# Substitutions in a minibinder against a DUF3060 domain protein

The target is a DUF3060 domain-containing protein from an Alphaproteobacteria bacterium.

Target sequence: MARRASVFAAVLAGAAGMTAAAQASVNFAGTNSSFAGDCGGQDASLAGSGNAVTIRGDCRSLQIFGDGNRVLVDMAAGGSIKVYGSNNQVSWSSQGEVEVTTNGPGNTVSRAR

Starting binder: SAEEKIAELMKIYTIIKKTFENILERLVKLGIISKEEAEKIEKEFREKLAEIALEIVNEIEKQEEEEEEQ

Structure prediction before any mutation:
Amino acid sequence: MARRASVFAAVLAGAAGMTAAAQASVNFAGTNSSFAGDCGGQDASLAGSGNAVTIRGDCRSLQIFGDGNRVLVDMAAGGSIKVYGSNNQVSWSSQGEVEVTTNGPGNTVSRAR
Amino acid sequence: SAEEKIAELMKIYTIIKKTFENILERLVKLGIISKEEAEKIEKEFREKLAEIALEIVNEIEKQEEEEEEQ
């Protein structure tokens, strides 16, 4: 698992390969805004409308509530995407299968890679 | 079901959003606030509303999981 593989540290000042990659869920809320983040193999959520969002880090889950969002996301194999709202566009990439659930009209969730 | 509850939440979310927009529009016409002020207030409101709505979705899904475990 990507989080479990974080045992090898990406350490700052060039001294040692210590553990401790930062891991953080992403929780973004916005309107007509742009956001880029890294979920660190954990969960991601987006609330709002008209946002352009890019999330890296092989997320195990992505939840979206709102309208007219455009999202690019790296998903872990076996992860899940849940979209609530209308006219959202989600482009996801993964090394494996991803479960997708949508609720509401006009949502497009498609695999980029 | 959780799907039915979430659908109802989405209807309520839409009603709240449209109603607030209407109120702000009337306040602008009456000169109580400027159009620029109304746009800023609407943006902040929509962010908070969507954020709370997503929290409610998570509560609904958690309730569903607890019911399935019984």

All structures and binding changes here are computer predictions, not lab measurements.

## Round 1: K17H and E61P

The starting binder is our first reference. Its K17 forms a salt bridge with target D67, while its E61 pairs with target K82 and hydrogen-bonds to target Q63 and Y84. Compared with the reference, K17H plus E61P is predicted to reduce affinity sharply.

No reliable pose emerges, and neither substitution is kept. Losing both salt bridges could contribute, as could proline distorting helix 2.

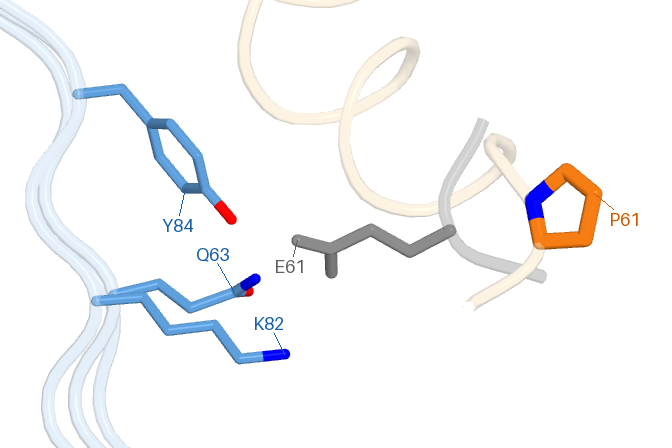
E61P overlaid on the earlier pose, with the old side chain gray, the new one orange, and target Q63, K82 and Y84 blue. Here and below, any dashes link polar atoms that lie close in one sampled model; some don't hold up in repeat predictions, and the text doesn't count them.

## Round 2: M10T and N58Q

Binder M10, in helix 1, lies against target F65, Y84 and N103, and N58, in helix 2, hydrogen-bonds to target Q63. For the M10T/N58Q variant, predicted binding strength grows, making it the reference.

T10 only grazes target F65, Y84 and G85, Q58 keeps the hydrogen bond, and binder L9 now reaches target F65. A smaller residue 10 may let helix 1 settle differently, or glutamine's reach may help. This round cannot separate the two.

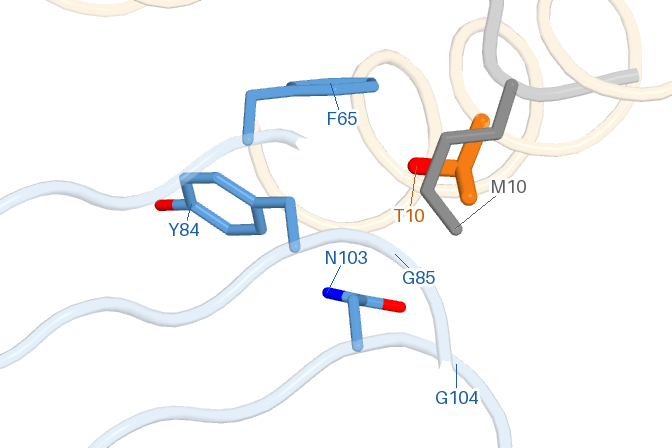
M10T beside target F65, Y84, G85 and N103.

## Round 3: E61Q and K62E

Binder E61 engages target Q63 and K82, whereas its neighbor K62 has no stable contact. After E61Q and K62E, the binder is expected to show rough parity in affinity with the reference, which stays.

Q61 loses the salt bridge but still hydrogen-bonds to target Q63, suggesting that a neutral polar group can serve here.

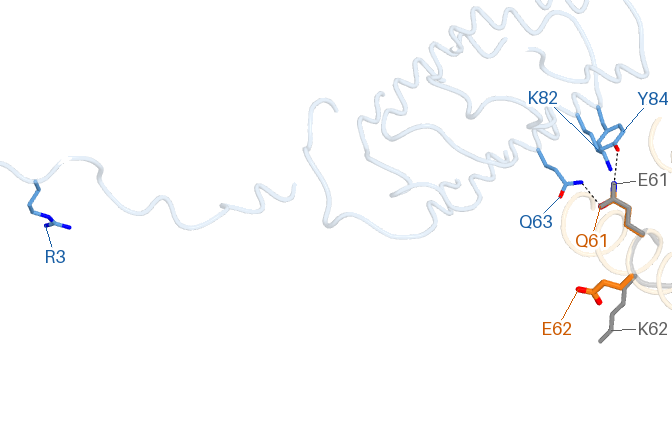
E61Q and K62E with target Q63, K82 and Y84.

## Round 4: A50E and E51D

In binder helix 2, A50 rests on target A47 and E51 on target A29. Versus the reference, A50E/E51D is predicted to bind far worse, and it is dropped.

The variant cannot be placed with confidence. Plausibly, a charged glutamate does not fit where a methyl group meets the target's strand, though shortening residue 51 may also cost something.

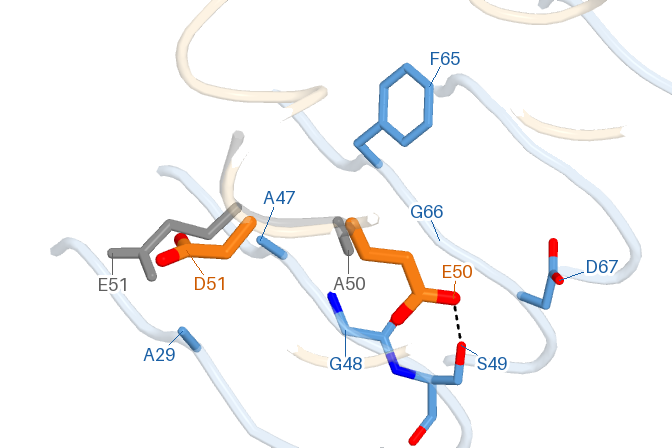
A50E and E51D near target A29, A47, G48 and F65.

## Round 5: T10V and E42R

Binder T10 makes only glancing contact with target F65, Y84 and G85, and E42, in helix 2, has no steady partner. T10V with E42R is likely a better binder than the reference, by the prediction, and both carry forward.

V10 packs against target F65 and N103, and binder E51 gains contact with target A47. Swapping a hydroxyl for a methyl should suit an aromatic neighbor. R42 still has no partner, so valine is the likelier cause, although it is not tested alone.

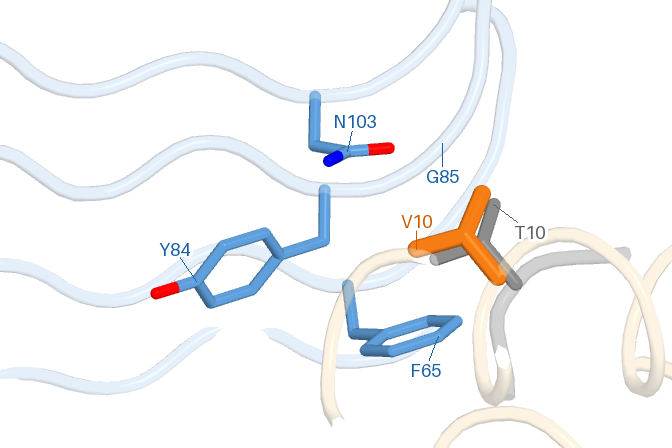
T10V with target F65, Y84, G85 and N103.

## Round 6: A50S and K62R

Binder A50 sits on target A47, and binder K62 makes no lasting contact. A50S with K62R is predicted to roughly preserve affinity, so the reference stands.

S50 keeps alanine's contact and R62 stays unengaged, while binder E51 slips off target A47. Serine is apparently small enough for this spot.

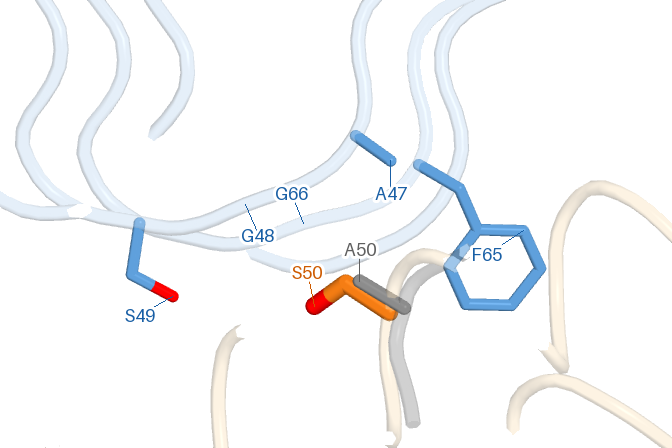
A50S facing target A47, G48 and F65.

## Round 7: L9Y and Y13V

Binder L9 and Y13 both touch target F65 from helix 1, and Y13 also contacts and hydrogen-bonds to target D67. For the L9Y/Y13V variant, computed binding strength shrinks greatly, and the pair is discarded.

Y9 finds no stable contact, V13 retains only target F65, and binder E51 loses target A47. A tyrosine one turn earlier seemingly cannot replace the original, and valine offers neither its reach nor its hydroxyl.

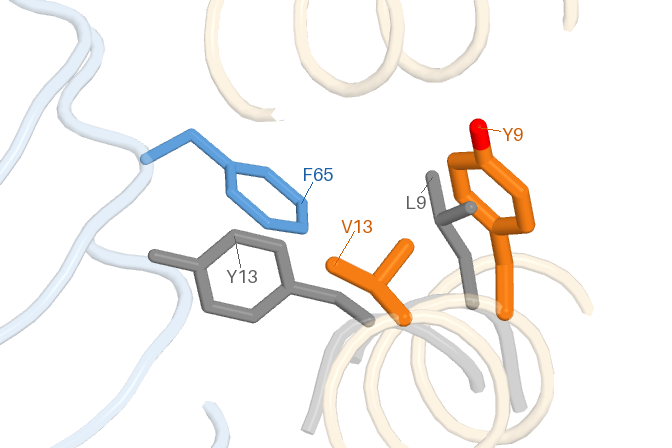
L9Y and Y13V around target F65, with the old binder overlaid on the new pose.

## Round 8: T14L and A50S

T14, in binder helix 1, has no regular partner, while binder A50 meets target A47. After T14L and A50S, modelled affinity is about level with the reference, and neither is adopted.

L14 reaches target P105, and S50 adds a hydrogen bond to the backbone of target G48. Binder K17 gains packing on target D67 and a hydrogen bond to target S86. Extra contacts, then, need not improve predicted binding.

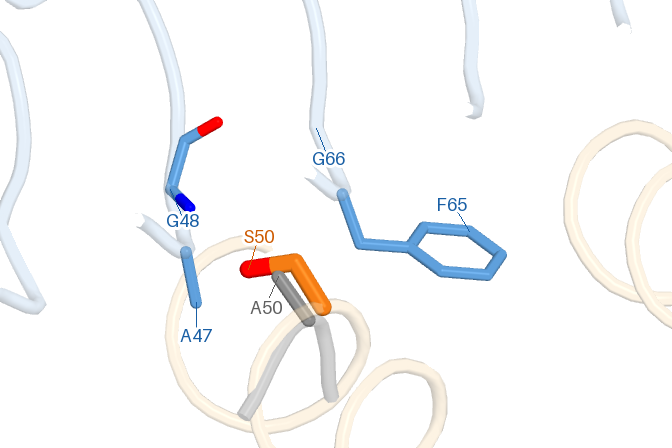
A50S alongside target A47, G48, F65 and G66.

## Round 9: A50I and L54A

Binder A50 contacts target A47, and L54, one turn along, covers target Q63 and F65. Versus the reference, A50I/L54A is computed to bind much worse and is not kept.

I50 spreads over target A47, G48, F65 and G66, while A54 hardly reaches F65. Binder K17 gains contacts, but binder L9, E47 and E51 lose target F65, G30 and A29, respectively. Isoleucine may wedge the helix out of position while alanine leaves a gap.

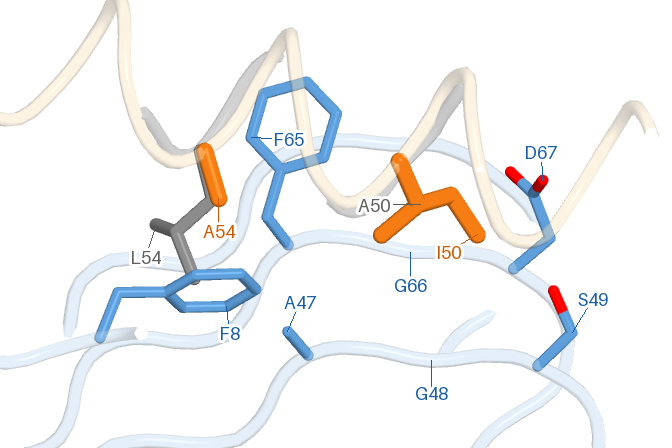
A50I and L54A near target A47, G48, F65 and G66, with the old binder superposed on the new pose.

## Round 10: L9I and L54Q

Both binder leucines touch target F65, and L54 also lies against target Q63. With L9I and L54Q, the binder is likely on par with the reference in predicted affinity, so the leucines stay.

Both new residues keep touching target F65. Q54 also hydrogen-bonds to the target's Q63 side chain and L46 and Q63 backbone. These gains may offset the lost bond from binder Q58 to target Q63 and binder E51's lost contact with target A47.

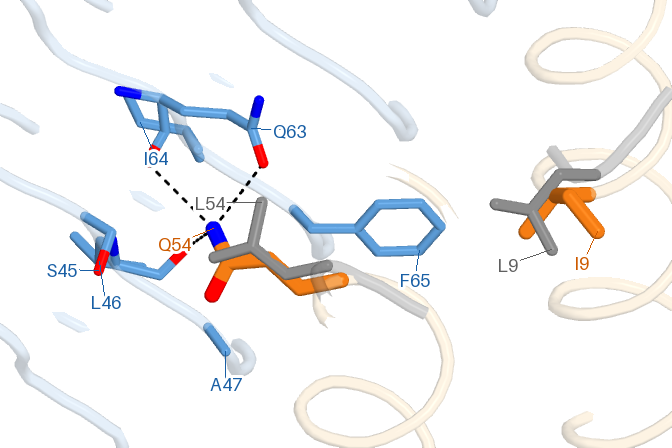
L9I and L54Q with target L46, Q63 and F65.

## Round 11: I6L and V57W

Binder I6, in helix 1, leans on target Y84, and V57, in helix 2, on target F65 and Y84. Compared with the reference, I6L plus V57W is predicted to reduce affinity severely and is set aside.

There is no trustworthy pose to inspect. Tryptophan may be too bulky beside the two target rings, but I6L could contribute.

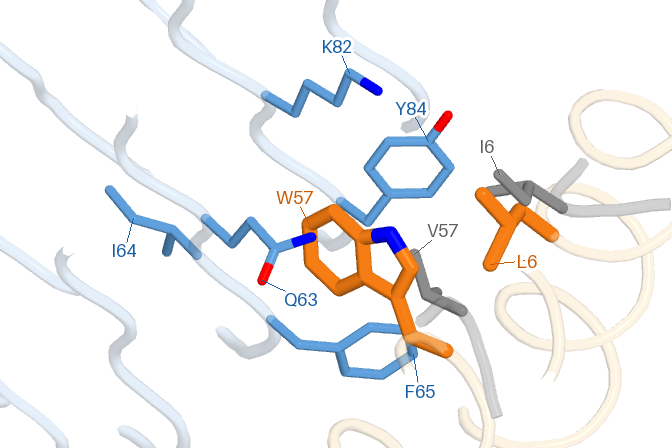
I6L and V57W by target Q63, F65, K82 and Y84.

## Round 12: E51Q and L54E

Binder E51 lies across target A29 and A47, and binder L54 across target Q63 and F65. For the E51Q/L54E variant, predicted binding strength falls steeply, leaving the reference unchanged.

Q51 retains only target A29. E54 touches target F65 and hydrogen-bonds to target Q63, which loses its bonds to binder Q58 and E61. Binder K43 gains a backbone hydrogen bond to target T31. Since glutamine is tolerated at 54, partly burying a charge is a reasonable suspect.

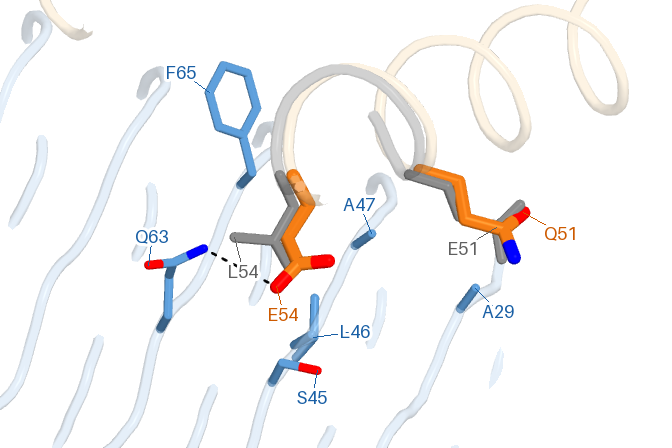
E51Q and L54E opposite target A29, A47, Q63 and F65.

## Round 13: L54M and E61K

Binder L54 contacts target Q63 and F65, while binder E61 bonds to target Q63 and pairs with target K82. After L54M and E61K, the binder is expected to show a large loss in affinity, and neither carries forward.

M54 keeps leucine's contacts and adds target I64, while binder E51 loses target A47. K61 still bonds to target Q63 but puts a positive charge near target K82. Repulsion would fit the tolerance of neutral glutamine at 61, though methionine is not cleared.

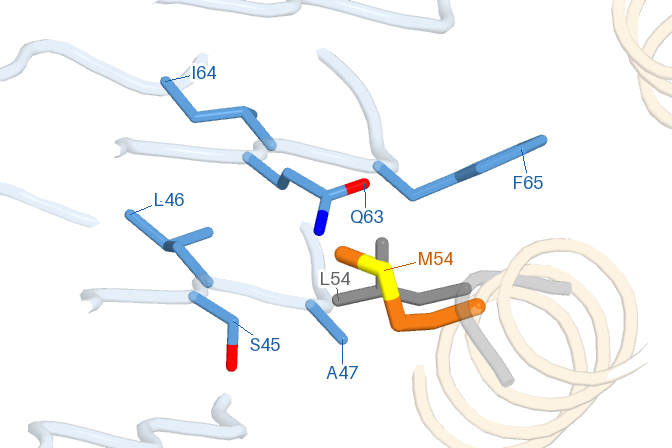
L54M against target Q63, I64 and F65.

## Round 14: L9E and Q58N

Binder L9 touches target F65, and binder Q58 hydrogen-bonds to target Q63. Versus the reference, L9E/Q58N is modelled to bind far worse and is dropped.

Both contacts survive, so they do not explain the loss. Glutamate may be costly to shield from water beside an aromatic ring, or asparagine may bond with poorer geometry.

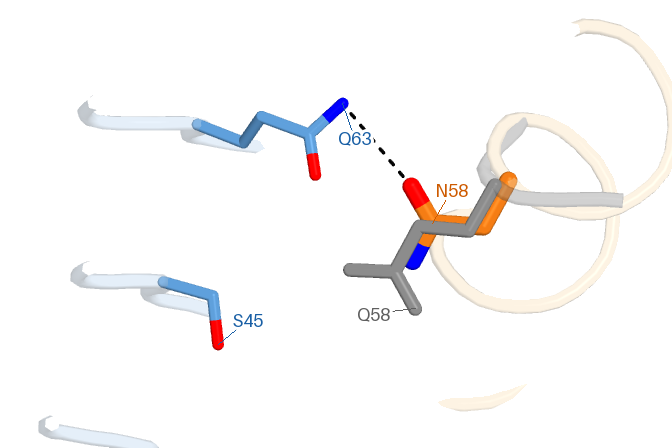
Q58N next to target S45 and Q63.

## Round 15: K17L and E47R

Binder K17 pairs with target D67. E47, in helix 2, rests on target A29 and G30 and hydrogen-bonds to target T31. K17L with E47R is predicted to be about on par with the reference, which remains.

L17 merely brushes target D67, while R47 keeps the packing and makes a backbone hydrogen bond with target T31, as does binder K43. Binder A50 gains target G48, but binder V10 and E51 lose target N103 and A47, respectively. The salt bridge looks dispensable, at least in this combination.

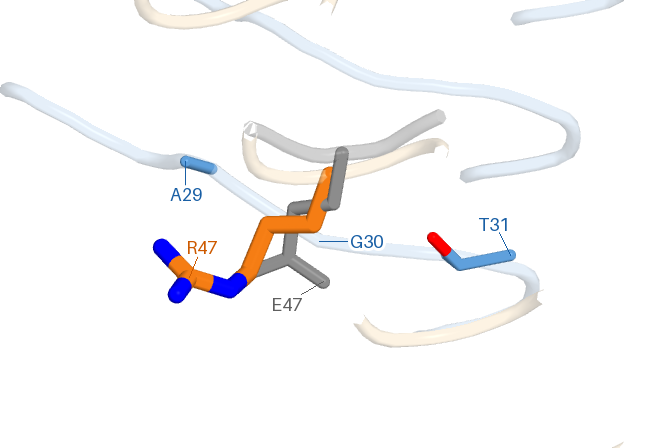
E47R with target A29, G30 and T31.

## Round 16: A53I and Q58Y

In binder helix 2, A53 abuts target F65 and Q58 bonds to target Q63. Compared with the reference, A53I plus Q58Y is predicted to reduce affinity heavily, and neither is retained.

No dependable pose results. Both side chains grow, so crowding is plausible at either site.

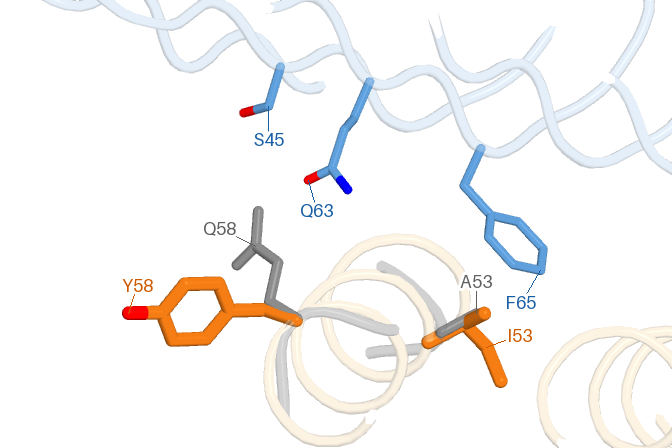
A53I and Q58Y overlaid on the earlier pose, with target S45, Q63 and F65.

## What this target wants from a binder

The best design comes from round 5. It carries M10V, E42R and N58Q and is predicted to bind far better than the start, with a confidently modelled interface.

Final binder: SAEEKIAELVKIYTIIKKTFENILERLVKLGIISKEEAEKIRKEFREKLAEIALEIVQEIEKQEEEEEEQ

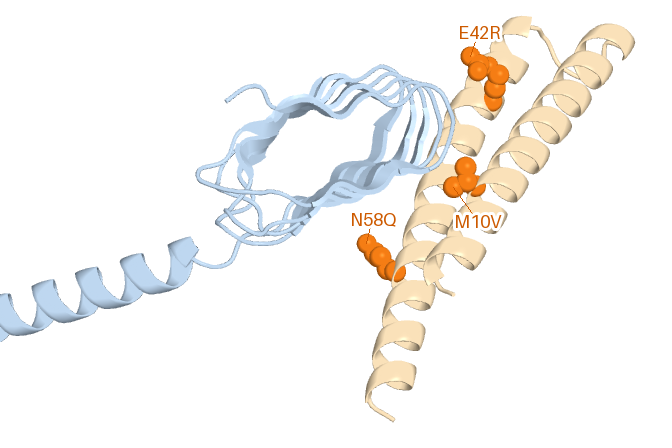
The final complex, with the target pale blue, the binder pale orange and side chains that differ from the start as orange spheres.

The predictions favor two helices enclosing target F65 and Y84 with modestly sized hydrophobic side chains: binder I6, L9, V10, A53, L54 and V57. Binder Y13 adds a ring against target F65 and a hydrogen bond to target D67. Facing target A47, binder position 50 appears to need something small, either alanine or serine.

Around that core, the predictions favor hydrogen-bond partners for target Q63, namely glutamine at binder 58 and glutamate or glutamine at 61. Binder 54 also accepts glutamine, and 17 and 47 tolerate a joint change.

They disfavor variants with bulk at binder 50, 53, 57 or 58, negative charge at 9, 50 or 54, proline or lysine at 61, or truncation at 13 or 54. Because every substitution comes paired with another, these single-position rules remain inferences.